Side-chain changes in a minibinder against phosphoenolpyruvate--glycerone phosphotransferase

The target was phosphoenolpyruvate--glycerone phosphotransferase from Bacillota.

Target sequence, possibly a single domain of the protein: MVGIVIVSHSAKVAEGIKEMAMQMSRPEQKIIAAGGMEDGGIGTDAMKIQAAIEAADDGSGVLVLVDLGSAVLSTDVALELVDEELKERVKVADTPILEGAISAAVEASLGSPLDTVVATAEGARKLQKL

Starting minibinder sequence: STRAERDRAAVEAFQDRMLDAAEDVREAANAGASDGVKSRKLQNYQDAVADFMRSDNPFVRGTADLFGGMVPFLKAALSQ

Computed backbone of the complex, before any changes:
Amino acid sequence: MVGIVIVSHSAKVAEGIKEMAMQMSRPEQKIIAAGGMEDGGIGTDAMKIQAAIEAADDGSGVLVLVDLGSAVLSTDVALELVDEELKERVKVADTPILEGAISAAVEASLGSPLDTVVATAEGARKLQKL
Amino acid sequence: STRAERDRAAVEAFQDRMLDAAEDVREAANAGASDGVKSRKLQNYQDAVADFMRSDNPFVRGTADLFGGMVPFLKAALSQ
């Protein structure tokens, strides 16, 4: 089952998105919040992201959702820290973090492969609310 | 059992039904099923959302509202 890692500058934002995504997931779905600095401050932490990616993988791959700015860069650093086999099973979705995480959680819970989970998550770029 | 335990069990049963219905939509999309089959699977999903939006359990209704928000994604999957 594809694992999901939620990276935000705010630990509270990452945990809140995880809460909503878990509401729509099977119990075994791994969704890991990797937001904020280790000390709880606003920011991103590549070591925290690395640990989340390693914890989320069961061999089926990992989808990473990011908020803004350096979350992308910190995720890139984390990907250089994981082993090469795992790195090849990790994708970063280019999508709004909340809507992407929600749709990804449903798709991953269906047992879909990583590329399908990524495609569903990135569909949120086209979501119209007005 | 307590009220809280019954509420959680109701939500979990609804989650299972919705994910099974979503899986049926994904399978129809992947198989290139007929338009009739695709329409029935999507309708089954939407009917389940509507049923649970009528629940007297606010946690079930809240979860149903979230699953209703997935309809555009399921339609996109069927349009490929």

All structures and changes in binding described here were predicted by computer, and none was measured.

The first variant carried M70Y, in the binder's third helix, and the modelled interface improved. Methionine had rested against target S103 and V106. Tyrosine kept that footing and also reached target M24 and I102, suggesting that its broad ring covered this mostly nonpolar patch more fully. This variant became the parent, the design on which further changes were made and judged.

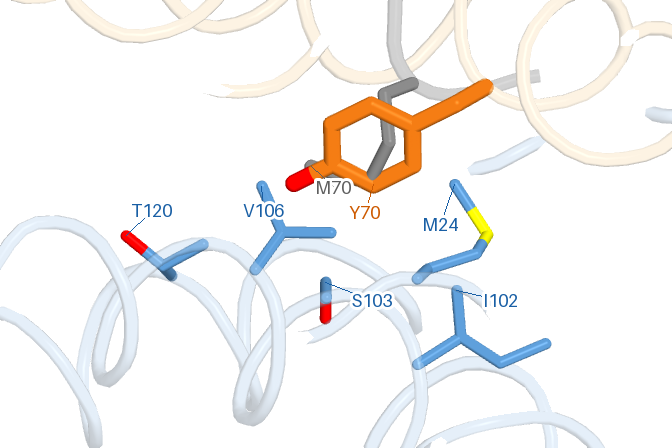
M70Y beside target M24, I102, S103 and V106, with the old side chain in gray, the new one in orange and target residues in blue. In every panel, a dashed line is a polar contact in that particular model; the text goes by what most predictions agree on, which may be fewer bonds.

With L19T in the first helix and T63L in the third, the next variant came out far behind in the prediction. Binder L19 had nestled among target M24, S25, R26, V106, S109 and L110, while binder T63 hydrogen-bonded to target Q23. The variant could not be placed reliably on the target. Shrinking the leucine, removing the hydroxyl at position 63, or both could have been responsible.

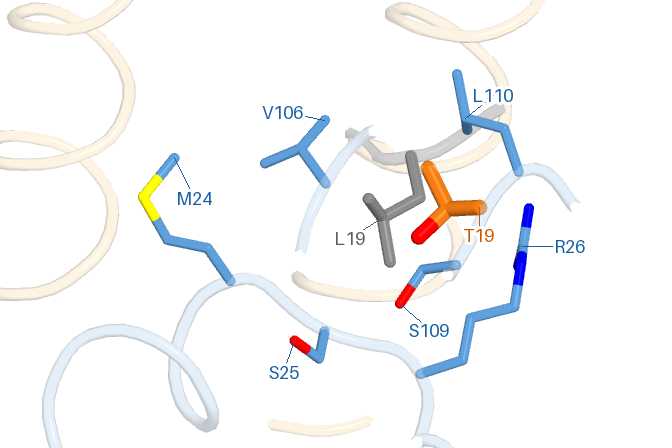
L19T laid onto the parent's pose, with target M24, S25, R26, V106, S109 and L110.

D16W and L66V together were predicted to be very harmful. In the parent, binder D16 formed a salt bridge with target R26, and binder L66 lay against target Q23 and M24. No dependable complex emerged to show new contacts, but tryptophan cannot supply the negative charge, and valine has less reach than leucine.

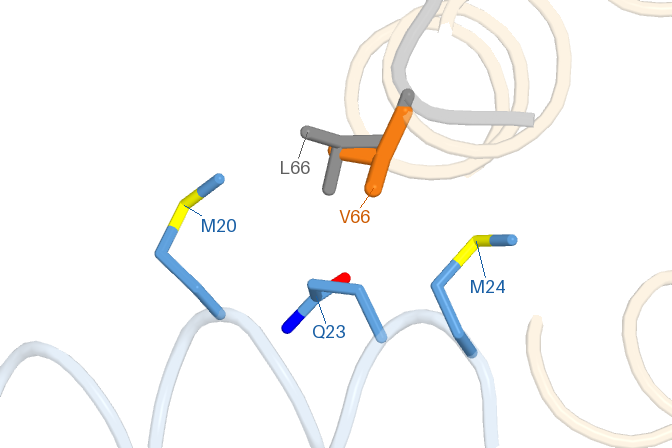
L66V near target M20, Q23 and M24.

When L19F was tried alone, the modelled interface deteriorated. Phenylalanine met the same target residues as leucine, but elsewhere binder D20 lost its salt bridge to target R26, the binder's own R26 lost its hydrogen bond to target T120, and binder Y70 left target I102. The larger, flatter ring may have fitted only by nudging the binder out of position.

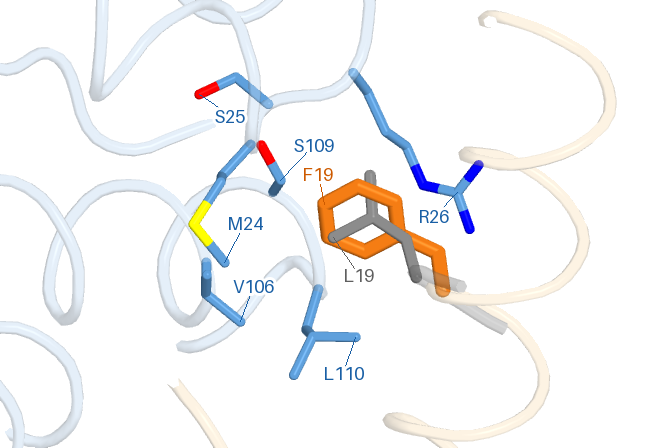
L19F among target M24, S25, R26, V106, S109 and L110.

A variant combining L19I with F67H came out behind in the prediction. Isoleucine lost leucine's contacts with target M24 and L110, perhaps because it branches closer to the backbone. In the third helix, histidine stayed against target M24, as phenylalanine had, and added a hydrogen bond to the backbone of target Q23. That bond did not rescue the pair, and neither change was kept.

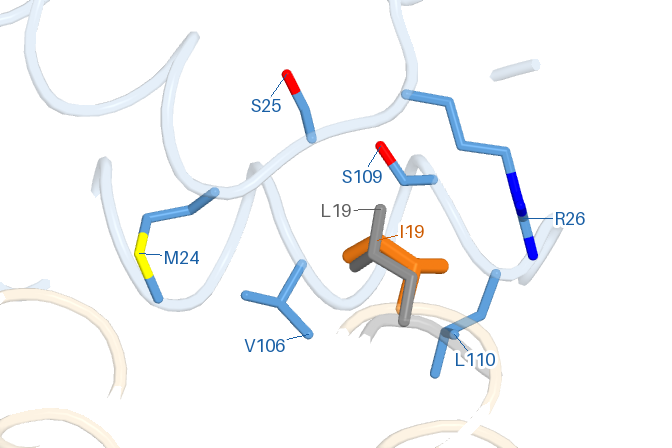
L19I with target M24, S25, R26, V106, S109 and L110.

Next came Q15K with F73M, and the modelled interface improved. In the first helix, glutamine had hydrogen-bonded to the backbone of target Q23. The longer lysine lay along that residue and bonded to the backbone of target M22 and S25, a natural role for an amino group near carbonyl oxygens. In the third helix, methionine kept target A124 but gave up phenylalanine's contacts with E99, S103 and L127. Their contributions could not be separated, and both changes entered the parent.

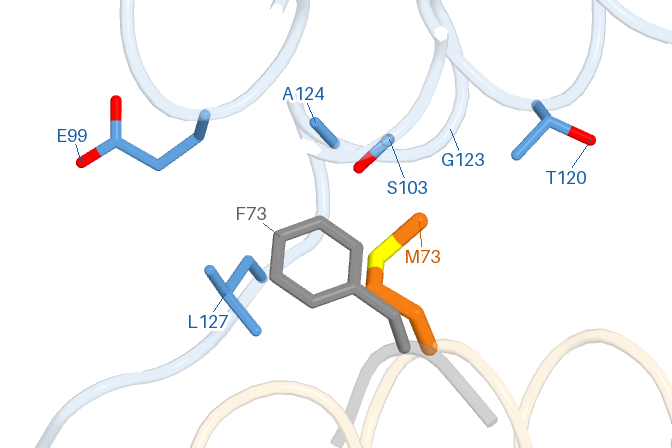
F73M near target E99, S103, A124 and L127.

The pairing of L19Y and D20S was predicted to be very harmful, and left no trustworthy bound structure. Tyrosine put a bulky, polar-tipped ring where leucine had fitted between target M24 and L110, while serine removed the charge that had paired with target R26. Either could plausibly have unseated the first helix.

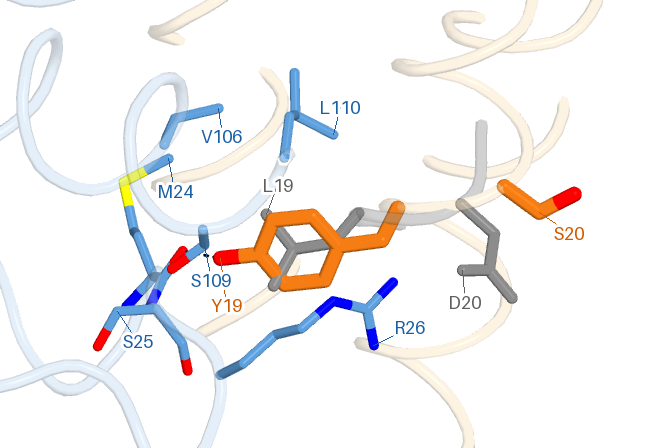
L19Y and D20S beside target M24, R26, V106 and L110.

E12Y together with Y70T made the modelled interface deteriorate sharply. Binder E12, in the first helix, had only grazed target S25 and P27, whereas binder Y70 covered target M24, S103 and V106. How the variant would sit was uncertain. Threonine was probably too short to span that patch, although the new ring at position 12 may also have interfered.

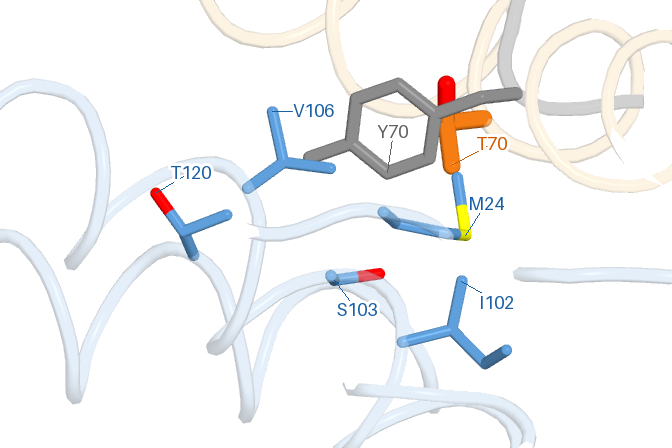
Y70T with target M24, I102, S103 and V106.

Two changes in the third helix, T63H and F67Q, came out far behind in the prediction. They replaced the threonine that bonded to target Q23 and the phenylalanine that leaned on target M24. With no credible placement of the binder, the cause remained open, though a polar amide is generally a poorer partner for methionine than an aromatic ring is.

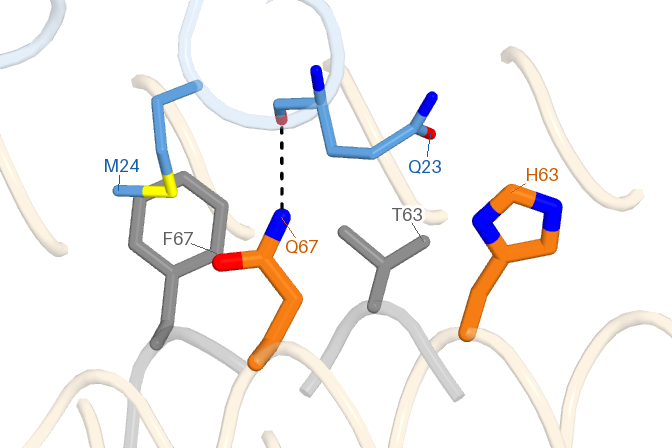
T63H and F67Q next to target Q23 and M24.

The single change A22Y, in the first helix, was predicted to be very harmful. Alanine had just brushed target L110, while tyrosine pressed against target V106 and L110 and hydrogen-bonded to E107. However, binder L19 lost target S109 and L110, and binder R26 lost its bond to target T120. The ring appeared to gain its contacts by crowding out those of its neighbours.

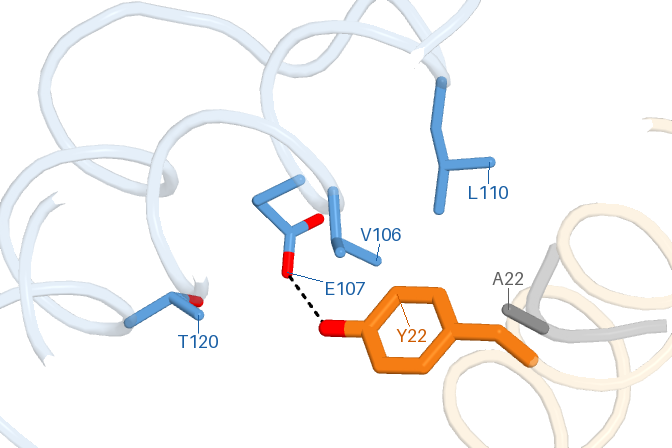
A22Y beside target V106, E107, L110 and T120.

The variant with E23K and A76L came out ahead in the prediction and became the parent. Binder E23, in the first helix, had formed a salt bridge with target R26, whereas lysine merely skimmed target L110. Near the end of the third helix, leucine reached target K126, where alanine had made no lasting contact. The added packing may have outweighed the lost bridge, especially with binder D16 and D20 still engaging that arginine, but neither change was tested alone.

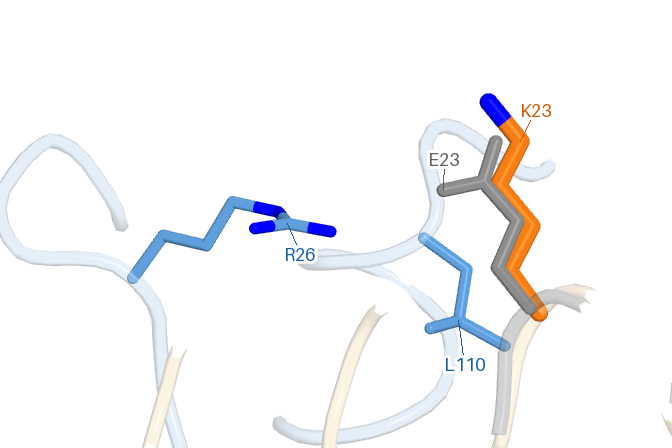
E23K near target R26 and L110.

With L19K and P72I, the modelled interface deteriorated severely, and no bound arrangement could be trusted. Lysine brought a positive charge to the leucine's partly nonpolar site, right beside target R26, which was probably unfavorable. Binder P72 had scarcely met target L127, but replacing a proline could also have altered the shape of the third helix.

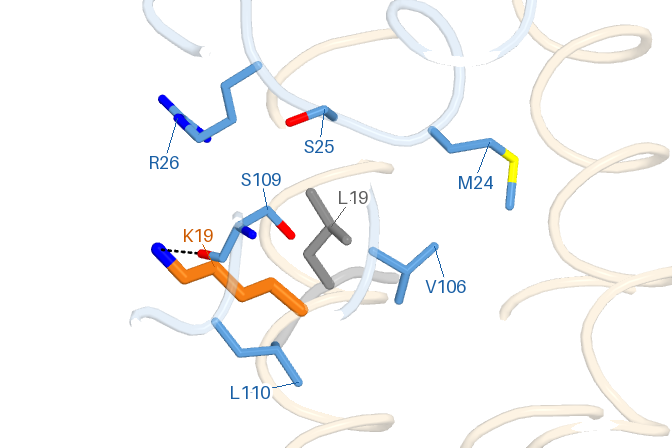
L19K among target M24, S25, R26, V106, S109 and L110.

K23S combined with F67L was predicted to be very harmful. Locally, little looked amiss: serine touched target L110, and leucine took over phenylalanine's contact with target M24. Farther off, binder K15 let go of target S25 and binder D16 lost its bridge to target R26, while binder N30 gained a hydrogen bond to target E107. This pattern suggested that the first helix had shifted away from the target loop holding S25 and R26.

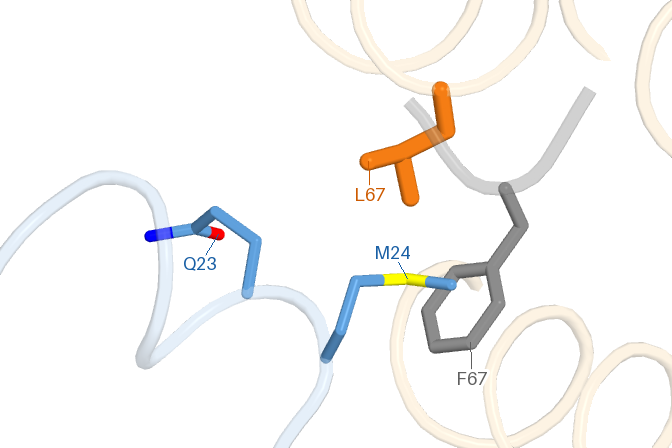
F67L beside target Q23 and M24.

D16N and A77I were jointly predicted to be helpful, and both were carried forward. Asparagine replaced aspartate's salt bridge to target R26 with a hydrogen bond. At the end of the third helix, isoleucine came into faint contact with target E107 and T120, where alanine had no regular partner. These modest differences did not clearly explain the gain.

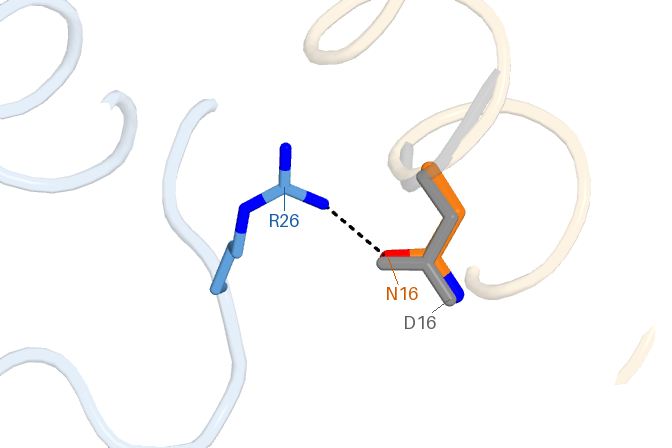
D16N with target R26.

The reversal N16D, accompanied by F59Q, came out about level in the prediction, so the parent stayed as it was. Aspartate restored the salt bridge to target R26, and neither residue at binder position 59, in the third helix, held on to the target. Position 16 thus seemed to accept either aspartate or asparagine, hinting that A77I had mattered in the previous variant, though F59Q clouded the comparison.

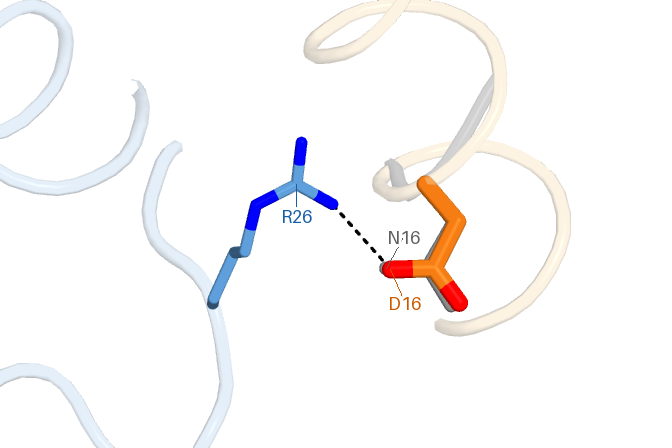
N16D with target R26.

Under D20A and F67N, the modelled interface deteriorated greatly. Alanine gave up the salt bridge to target R26, and binder N16 lost its hydrogen bond to the same arginine. Asparagine at position 67 still touched target M24, but binder L19 slipped off target M24 and L110. Both the missing charge and the missing ring may have contributed.

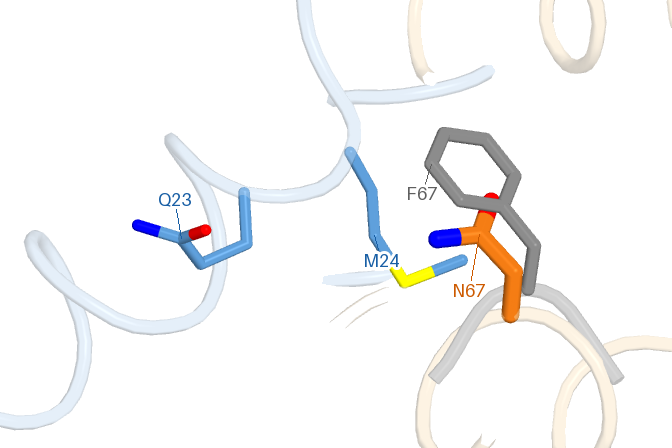
F67N near target Q23 and M24.

A variant carrying A22R and K23R came out far behind in the prediction. Arginine at position 22 kept alanine's contact with target L110 and added a salt bridge to target E107, but arginine at 23 put its positive charge close to target R26. Binder L19 also lost target M24 and S109. Repulsion was one plausible cause, and crowding like that suspected for A22Y was another.

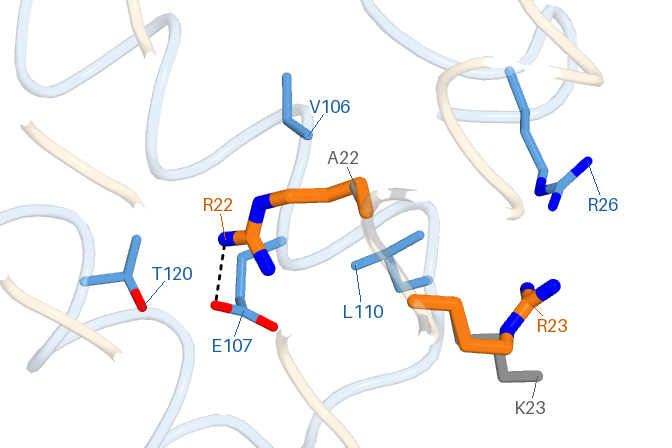
A22R and K23R beside target R26, V106, E107 and L110.

On its own, M73L was predicted to be harmful. In this parent, the methionine stretched across target T120, G123, A124 and L127, of which leucine retained only A124. Binder P72 picked up target L127 without making up the difference. A flexible, unbranched chain probably followed this surface more closely.

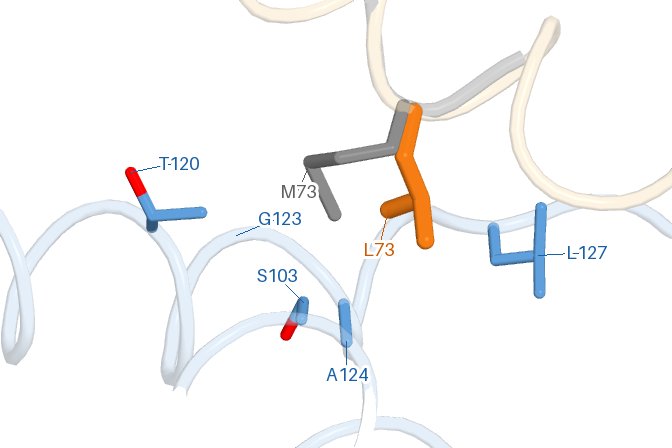
M73L with target T120, G123, A124 and L127.

K15W came out behind in the prediction. Tryptophan still lay against target Q23 and hydrogen-bonded to its backbone, but lysine's bonds to the backbone of target M22 and S25 were gone, and binder L19 lost target M24. The rigid ring, with its single donor, apparently could not bridge the backbone as lysine's amino group had.

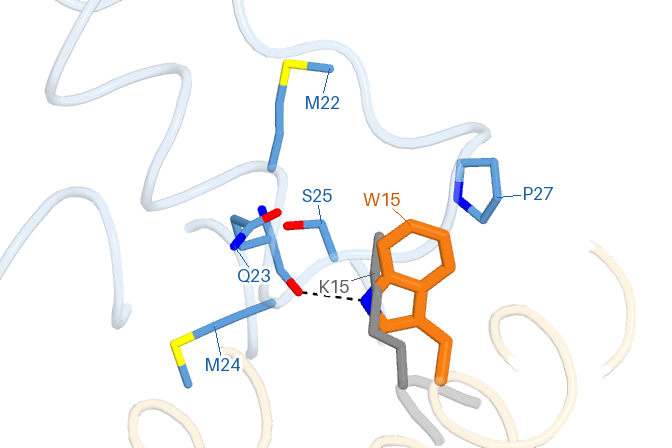
K15W beside target M22, Q23, M24, S25 and P27.

The best design overall was therefore the parent carrying Q15K, D16N, E23K, M70Y, F73M, A76L and A77I. It came out far ahead of the start in the prediction, and its interface was modelled with confidence.

Final minibinder sequence: STRAERDRAAVEAFKNRMLDAAKDVREAANAGASDGVKSRKLQNYQDAVADFMRSDNPFVRGTADLFGGYVPMLKLILSQ

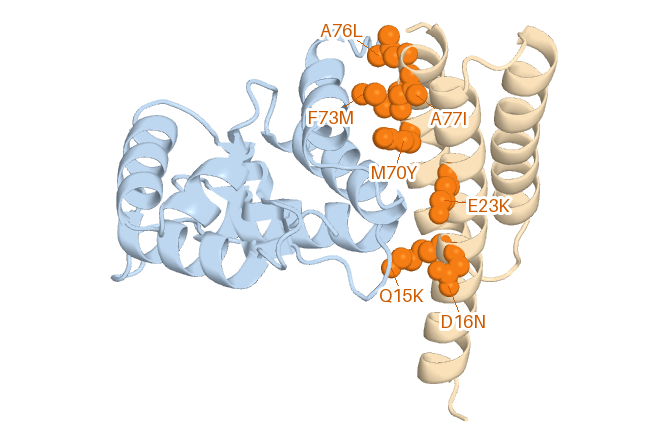
The whole final complex, with the target in pale blue, the binder in pale orange and the side chains that differ from the start as orange spheres.

Along the binder's first helix, the predictions favored leucine at 19, seated between target M24, the S25 and R26 loop, and the helix bearing L110. Every variant that replaced it fell behind, although only phenylalanine was tested alone. Around it they favored lysine at 15 to bond with the target backbone, asparagine or aspartate at 16 and aspartate at 20 to engage target R26, and a small alanine at 22. The binder's own R26, never varied, paired with target E107 and T120.

Along the third helix, the predictions favored aromatic rings against target M24, with phenylalanine at 67 and a tyrosine at 70 that also covered target S103 and V106. Threonine at 63 and leucine at 66 met target Q23, while methionine at 73 and leucine at 76 extended the packing toward target A124, K126 and L127, with isoleucine at 77 on the fringe. Of these, only positions 70 and 73 had support from single changes.

The things to avoid, judging by these predictions, were bulky residues at 22, tryptophan at 15, leucine at 73 and, less certainly, smaller or more polar replacements for the rings at 67 and 70 or a positive charge reaching close to target R26. A new hydrogen bond or salt bridge was not enough when the packing around binder L19 suffered along with it.